Mutations in a helical minibinder directed at MraZ

An aromatic side chain, a phenylalanine, sits between the acidic and hydrophobic parts of the binding site on the target, the transcriptional regulator MraZ from Actinomycetota. All structures and binding effects described here were predicted by computation, and none was measured in a laboratory.

Target sequence: MQRFVGRYERQVDDKGRLALPSAFRARFEPRCFLARGQDGCIDVMTEEGFDEMVAELLDKVKRGEMSKSQQRALSGDTAEVALDAQGRFLITQELREFSGIEPKAAVIVAGSFDRVEIWNPVQYSQQIEHGSALIKGTSS

Starting binder, 65 residues: NNELAEIYRLLSPEDKEELSQVARDIWKLLRRIFADNGDGSMSEEQQKELKELERRMERILKKAQ

That phenylalanine, Phe50, shares a target helix with the acidic Glu47, Glu48, Asp51 and Glu52 and the nonpolar Met53, Val54, Leu57 and Leu58. The three-helix binder made most of its contacts through helix 2. Each candidate was made from the working design, the best so far, and compared with it. All mutations were in the binder.

Candidate 1. The modeled complex suggested that E54I loosened binding. Glu54, in binder helix 3, had packed against the target's Leu58 and Lys62 and formed a salt bridge with the latter. Isoleucine kept only the Leu58 contact. The binder's Glu58 took up a bridge to Lys62, but its Trp27 lost contact with the target's Met53 and Val54. A charge at position 54 appeared more useful than extra hydrophobic surface.

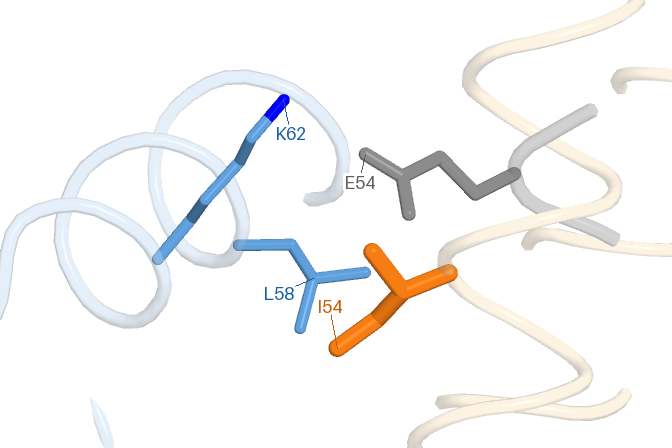
E54I beside the target's Leu58 and Lys62, with the old side chain in gray, the new one in orange and target residues in blue. Throughout, dashed lines are the polar contacts of just the one model drawn; some don't hold up in repeat predictions, and the text doesn't count them.

Candidate 2. For K48A, the predicted binding outlook was neutral. Neither lysine nor alanine at this helix 3 position had a steady contact with the target, which probably explains the indifference. The working design stayed as it was.

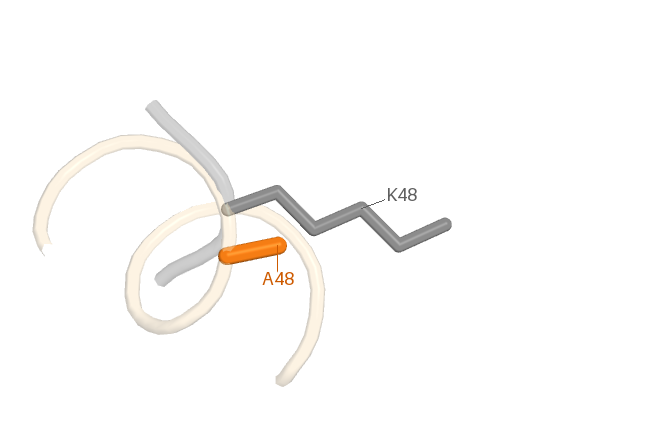
K48A, with no target residue close enough to be drawn.

Candidate 3. Under Y8R, the computed affinity moved upward. Tyr8, in binder helix 1, had rested against the target's Glu48 and Asp51. Arginine kept the Glu48 contact and formed salt bridges with Glu47 and Asp51. A long, positively charged side chain seemed better matched to these clustered carboxylates than a neutral ring. Y8R entered the working design.

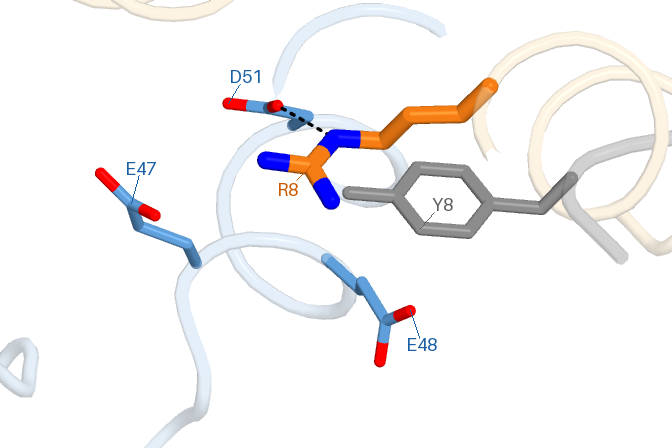
Y8R with the target's Glu47, Glu48 and Asp51.

Candidate 4. The binder carrying S20A, R24Q and F34L showed a large loss of predicted affinity and was dropped. In binder helix 2, Ser20 had hydrogen-bonded to the target's Asp51, Arg24 had touched Phe33 and paired with Glu80, and Phe34 had lain against Val61, Met66, Gln71 and Leu74. The mutant could not be placed reliably on the target, so its contacts were unknown. Removing a hydroxyl, a charge and a ring together may have weakened too many points along one helix.

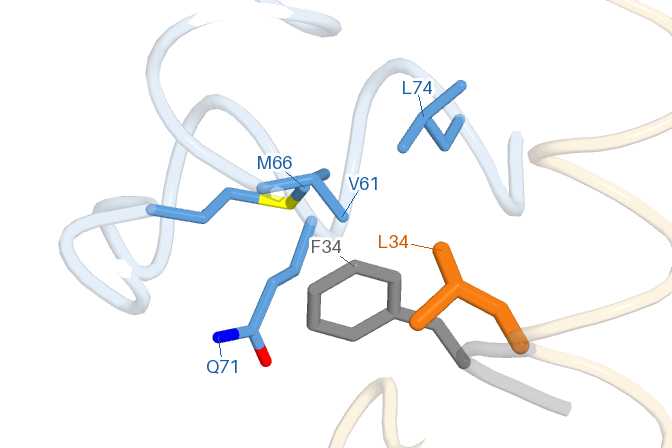
F34L with the target's Val61, Met66, Gln71 and Leu74.

Candidate 5. Together, L4M, E17R and S20R seemed to leave the modeled affinity lower. The binder's Met4 touched the target's Glu52 as leucine had. E17R removed both a salt bridge to the target's Arg31 and an unfavorable approach to Glu47. The binder's Arg20 traded serine's hydrogen bond to Asp51 for a bridge to Glu47, but came near the target's Arg31, while the binder's Arg8 lost its own Glu47 bridge. The added positive charge may have competed for a partner already in use.

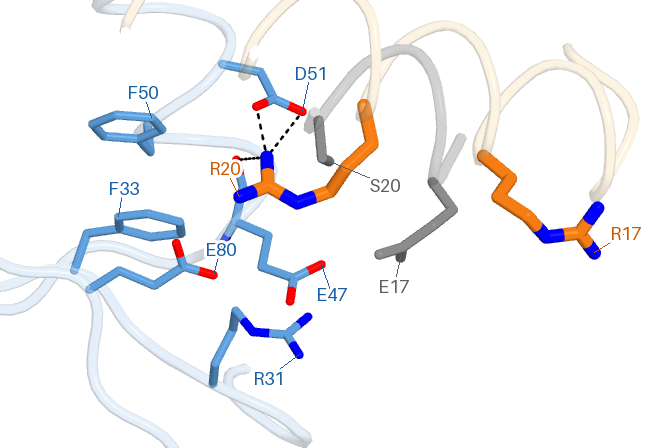
S20R and E17R near the target's Arg31, Glu47, Asp51 and Glu80.

Candidate 6. L4I, R8Y and A23V were introduced together, and the predicted result was a decline in binding. The binder's Ile4 left the target's Glu52 and only grazed Ala55. Its restored Tyr8 hydrogen-bonded to Glu47 in place of arginine's salt bridges. Its Val23 added the target's Phe50 to alanine's contacts with Asp51 and Val54, while its Ser20 lost the bond to Asp51. Reversing Y8R was a likely contributor, although the other mutations were not tested separately.

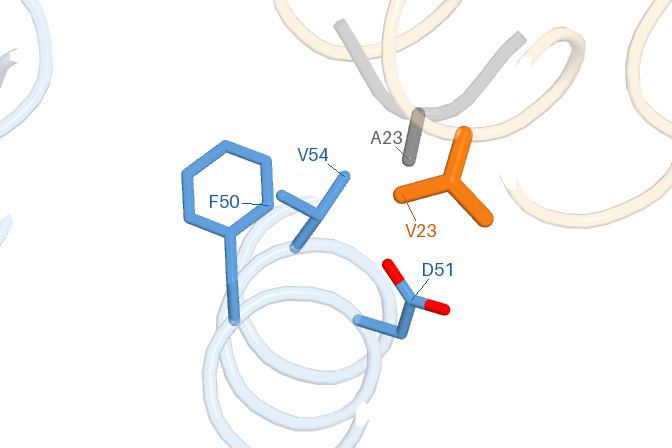
A23V with the target's Phe50, Asp51 and Val54.

Candidate 7. Modeling suggested that L4H did not appreciably change binding. Histidine, near the start of binder helix 1, lay against the target's Ala55 rather than Glu52, which the binder's Ala5 now touched. Leucine was apparently not essential at this edge of the interface, but the working design kept it.

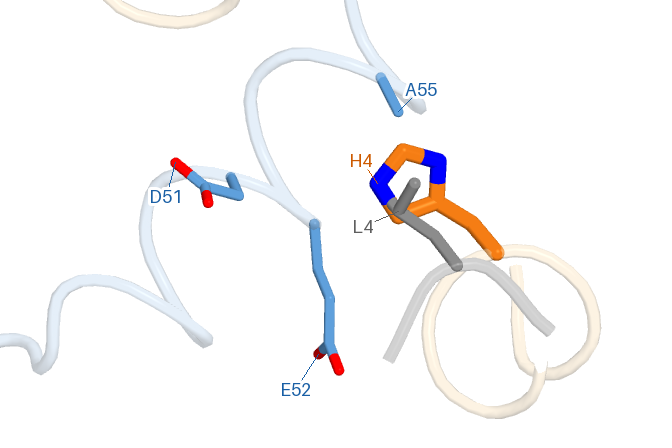
L4H with the target's Asp51, Glu52 and Ala55.

Candidate 8. For A5R with R24L, the computed outlook was neutral, and neither was retained. The binder's Arg5 formed a salt bridge with the target's Glu52, which alanine had hardly reached. Its Leu24 gave up arginine's Phe33 contact and Glu80 bridge, settling against the target's Phe50 and Glu80. Gain and loss may have canceled, or both may have been minor.

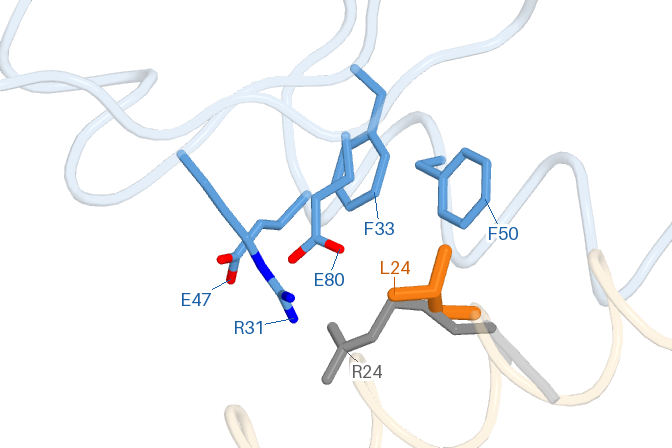
R24L with the target's Phe33, Phe50 and Glu80.

Candidate 9. Under R31Q, F34Y and E54D, the predicted affinity rose. The binder's Gln31 kept arginine's contact with the target's Leu74 and added a hydrogen bond to its backbone. The binder's Tyr34 remained against Met66, Gln71 and Leu74 but no longer reached Val61. Its Asp54, though shorter than glutamate, preserved the Leu58 contact and the Lys62 salt bridge. The backbone bond was a plausible source of the gain, but no mutation could be credited alone. All three joined the working design.

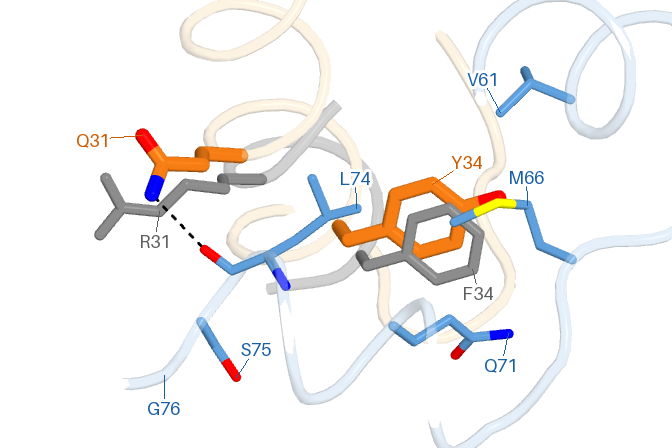
F34Y and R31Q with the target's Val61, Met66, Gln71, Leu74 and Ser75.

Candidate 10. Compared with the working design, the binder carrying E17D and I26V showed essentially no change in expected affinity. In binder helix 2, Asp17 had no steady partner, whereas glutamate had sat near the like-charged Glu47 of the target. The binder's Val26 covered the target's Val54 and Leu58 as isoleucine had, suggesting that either branched side chain sufficed. Neither mutation was kept.

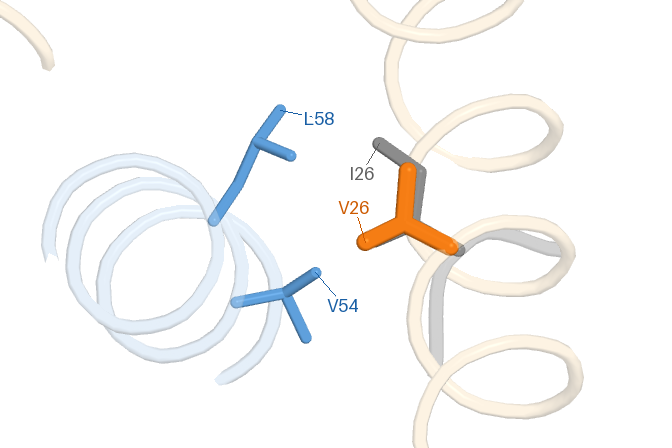
I26V with the target's Val54 and Leu58.

Candidate 11. L4E appeared to leave the computed affinity lower. Leucine had leaned on the target's Glu52, but glutamate found no steady contact. The binder's Ser20 also lost its bond to Asp51, and its Asp54 packed less against Lys62. Since histidine had been tolerated here, repulsion from the acidic target helix was a likelier cause than the loss of leucine itself.

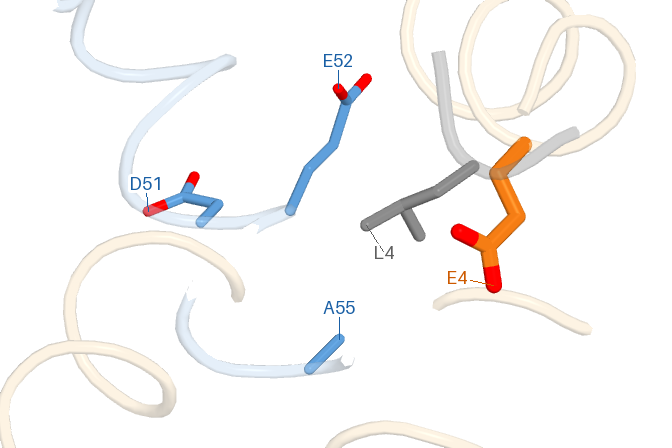
L4E with the target's Asp51, Glu52 and Ala55.

Candidate 12. N1F and M57V were made together, and the predicted outcome was a steep decline. At the binder's N-terminus, phenylalanine reached the target's Ala55 and Glu56, where asparagine had made no steady contact. In binder helix 3, valine lost methionine's faint touch on Ala55, and Asp54 stopped packing against the target's Leu58 and Lys62. Valine, a poor helix former, may have disturbed helix 3, but the contacts did not explain so large an effect.

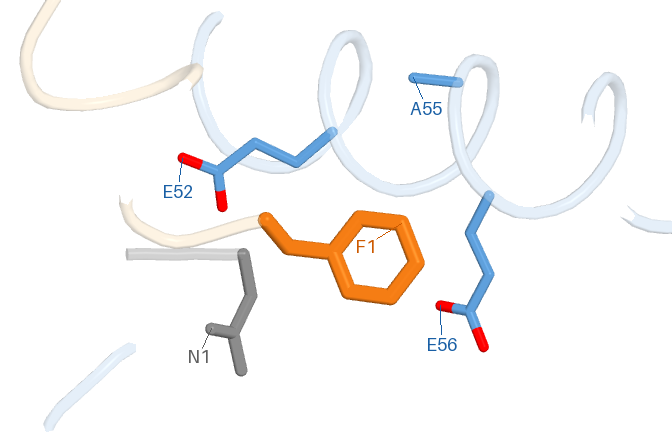
N1F with the target's Glu52, Ala55 and Glu56.

Candidate 13. The modeled complex indicated that A5S with W27F tightened binding. The binder's Ser5 hydrogen-bonded to the target's Glu48 and Glu52, which alanine had merely brushed. In the middle of binder helix 2, Phe27 kept all of tryptophan's partners: the target's Phe50, Met53, Val54, Leu57, Ala73, Leu74 and Thr78. The gain could have come from the new hydrogen bonds, an easier fit of the smaller ring, or both. The pair entered the working design.

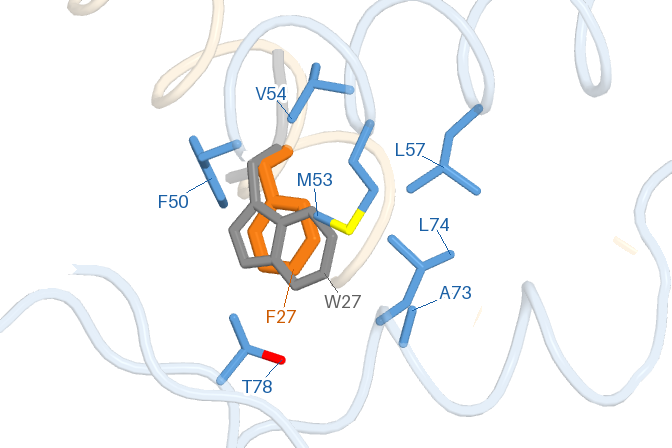
W27F among the target's Phe50, Met53, Val54, Leu57, Ala73, Leu74 and Thr78.

Candidate 14. For R24K, F27V and Q31N, the predicted outlook was negative. The binder's Lys24 kept the salt bridge to the target's Glu80, and its Asn31 kept the backbone bond to Leu74 while losing one that glutamine had made to Ser75. Its Val27 reached only Phe50 and Val54, abandoning the rest of the target's pocket. Underfilling that pocket was the most plausible cause, though it was not isolated.

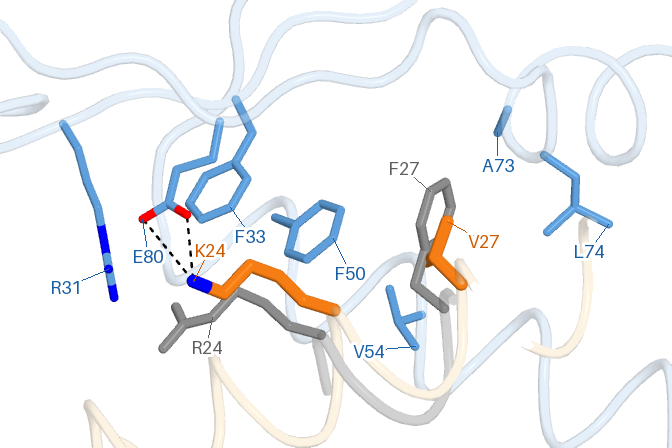
F27V and R24K with the target's Phe33, Phe50, Val54, Leu74 and Glu80.

Candidate 15. Under A23S and L50G, the modeled affinity moved downward. The binder's Ser23 left the target's Val54, touched Phe50 and hydrogen-bonded to Asp51, while the binder's Ser20 lost its bond to that same aspartate. In binder helix 3, Gly50 retained only a trace of leucine's contact with the target's Leu58. Lost nonpolar packing and glycine's tendency to loosen helices could both have contributed.

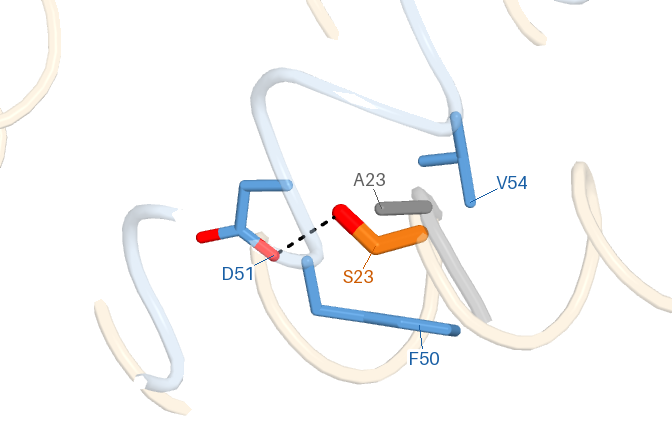
A23S with the target's Phe50, Asp51 and Val54.

Candidate 16. The binder carrying A23S and D54F showed a loss of predicted affinity. Its Ser23 stayed against the target's Val54 this time, but again gained a bond to Asp51 as its Ser20 lost one. Its Phe54 lay on the target's Leu58 and Lys62 without aspartate's salt bridge. This echoed E54I and supported a preference for an acid there, although A23S may have shared the responsibility.

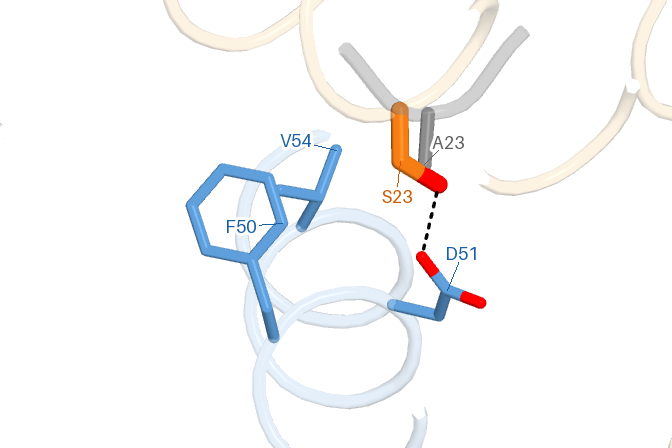
A23S beside the target's Phe50, Asp51 and Val54.

Candidate 17. S5Y, R9M and L19M seemed to leave the expected affinity lower. The binder's Tyr5 lost serine's hydrogen bonds to the target's Glu48 and Glu52 and only skimmed Glu52. Binder position 9 remained without a steady contact, and position 19 still barely reached Asp51. The binder's Arg8 and Arg24 gained salt bridges to Glu48 and Glu47, respectively, but these apparently did not offset the missing serine bonds or other costs, such as its Phe27 parting from the target's Leu57.

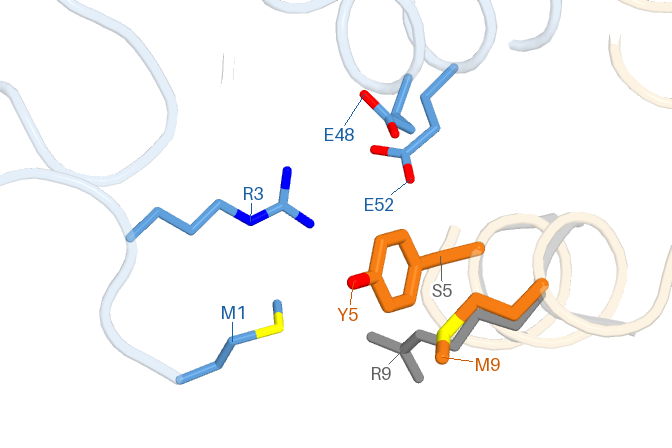
S5Y and R9M with the target's Met1, Arg3, Glu48 and Glu52.

Candidate 18. E3S was introduced, and the computed outcome was no real change in binding. Neither side chain at this helix 1 position engaged the target steadily. The binder's Phe27 again lost the target's Leu57, so that contact alone seemed dispensable. The mutation was not retained.

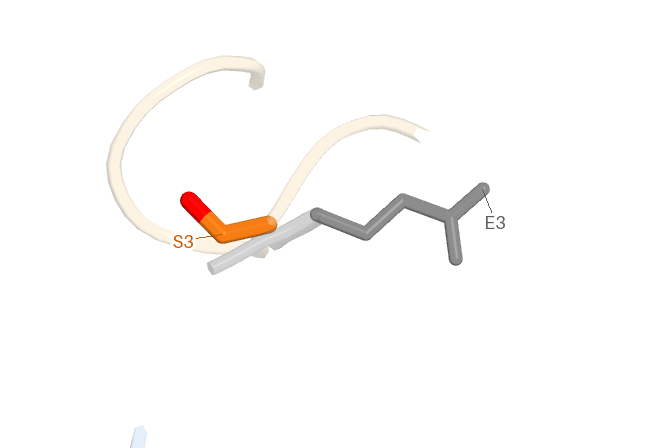
E3S, with no target residue near enough to be shown.

Candidate 19. The model suggested that L4K with S20D left binding about the same. The binder's Lys4 gave up leucine's contacts with the target's Asp51 and Glu52 and only grazed Ala55. Its Asp20 replaced serine's hydrogen bonds to Glu47 and Asp51 with like-charge approaches to both. A new bridge from the binder's Arg24 to Glu47 may have compensated, but the contacts did not fully explain this tolerance. Neither mutation was adopted.

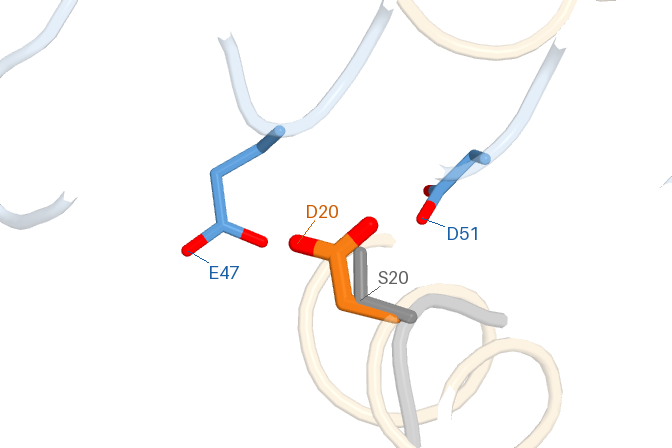
S20D with the target's Glu47 and Asp51.

The best design overall was candidate 13, carrying A5S, Y8R, W27F, R31Q, F34Y and E54D. It was predicted to bind far better than the starting binder, and its interface was modeled with confidence.

Final binder: NNELSEIRRLLSPEDKEELSQVARDIFKLLQRIYADNGDGSMSEEQQKELKELDRRMERILKKAQ

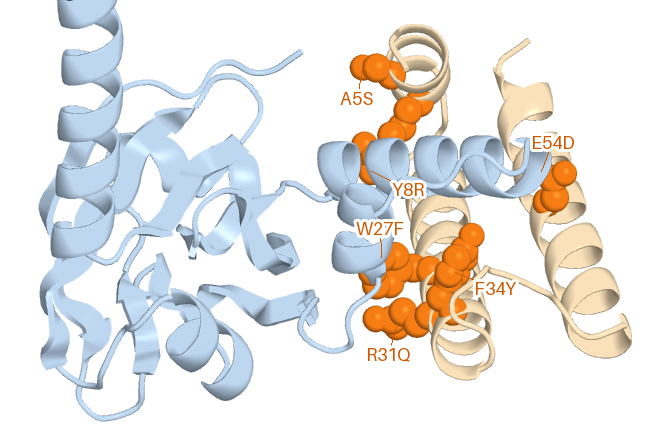
The final complex, with the target in pale blue, the binder in pale orange and side chains that differ from the start as orange spheres.

The predictions favored a hydrophobic center on helix 2 with chemically matched edges. At that center, binder position 27 called for an aromatic ring, with phenylalanine in the best design, to fill the target pocket running from Phe50 to Leu74 and Thr78. Nonpolar side chains at binder positions 26, 30 and 50 covered the adjoining surface around the target's Val54, Leu57, Leu58 and Val61, and a small alanine fitted at 23. Near the target's Leu74, the favored combination was glutamine at binder position 31 for backbone hydrogen bonds and tyrosine at 34.

At the edges, the clearest predicted gain from a single mutation came from arginine at binder position 8, facing the target's acidic cluster. Serines at binder positions 5 and 20 supplied hydrogen bonds to that cluster and arginine at 24 paired with Glu80, although positions 20 and 24 showed some tolerance. Opposite the target's Lys62, an acid was preferred at binder position 54.

The predictions argued against glutamate at binder position 4 and a hydrophobic residue at 54. Less certainly, because the mutations came in groups, they disfavored valine at 27, glycine at 50, tyrosine at 5, anything larger than alanine at 23 and paired arginines at 17 and 20. The combinations most clearly to be avoided were S20A with R24Q and F34L, and N1F with M57V.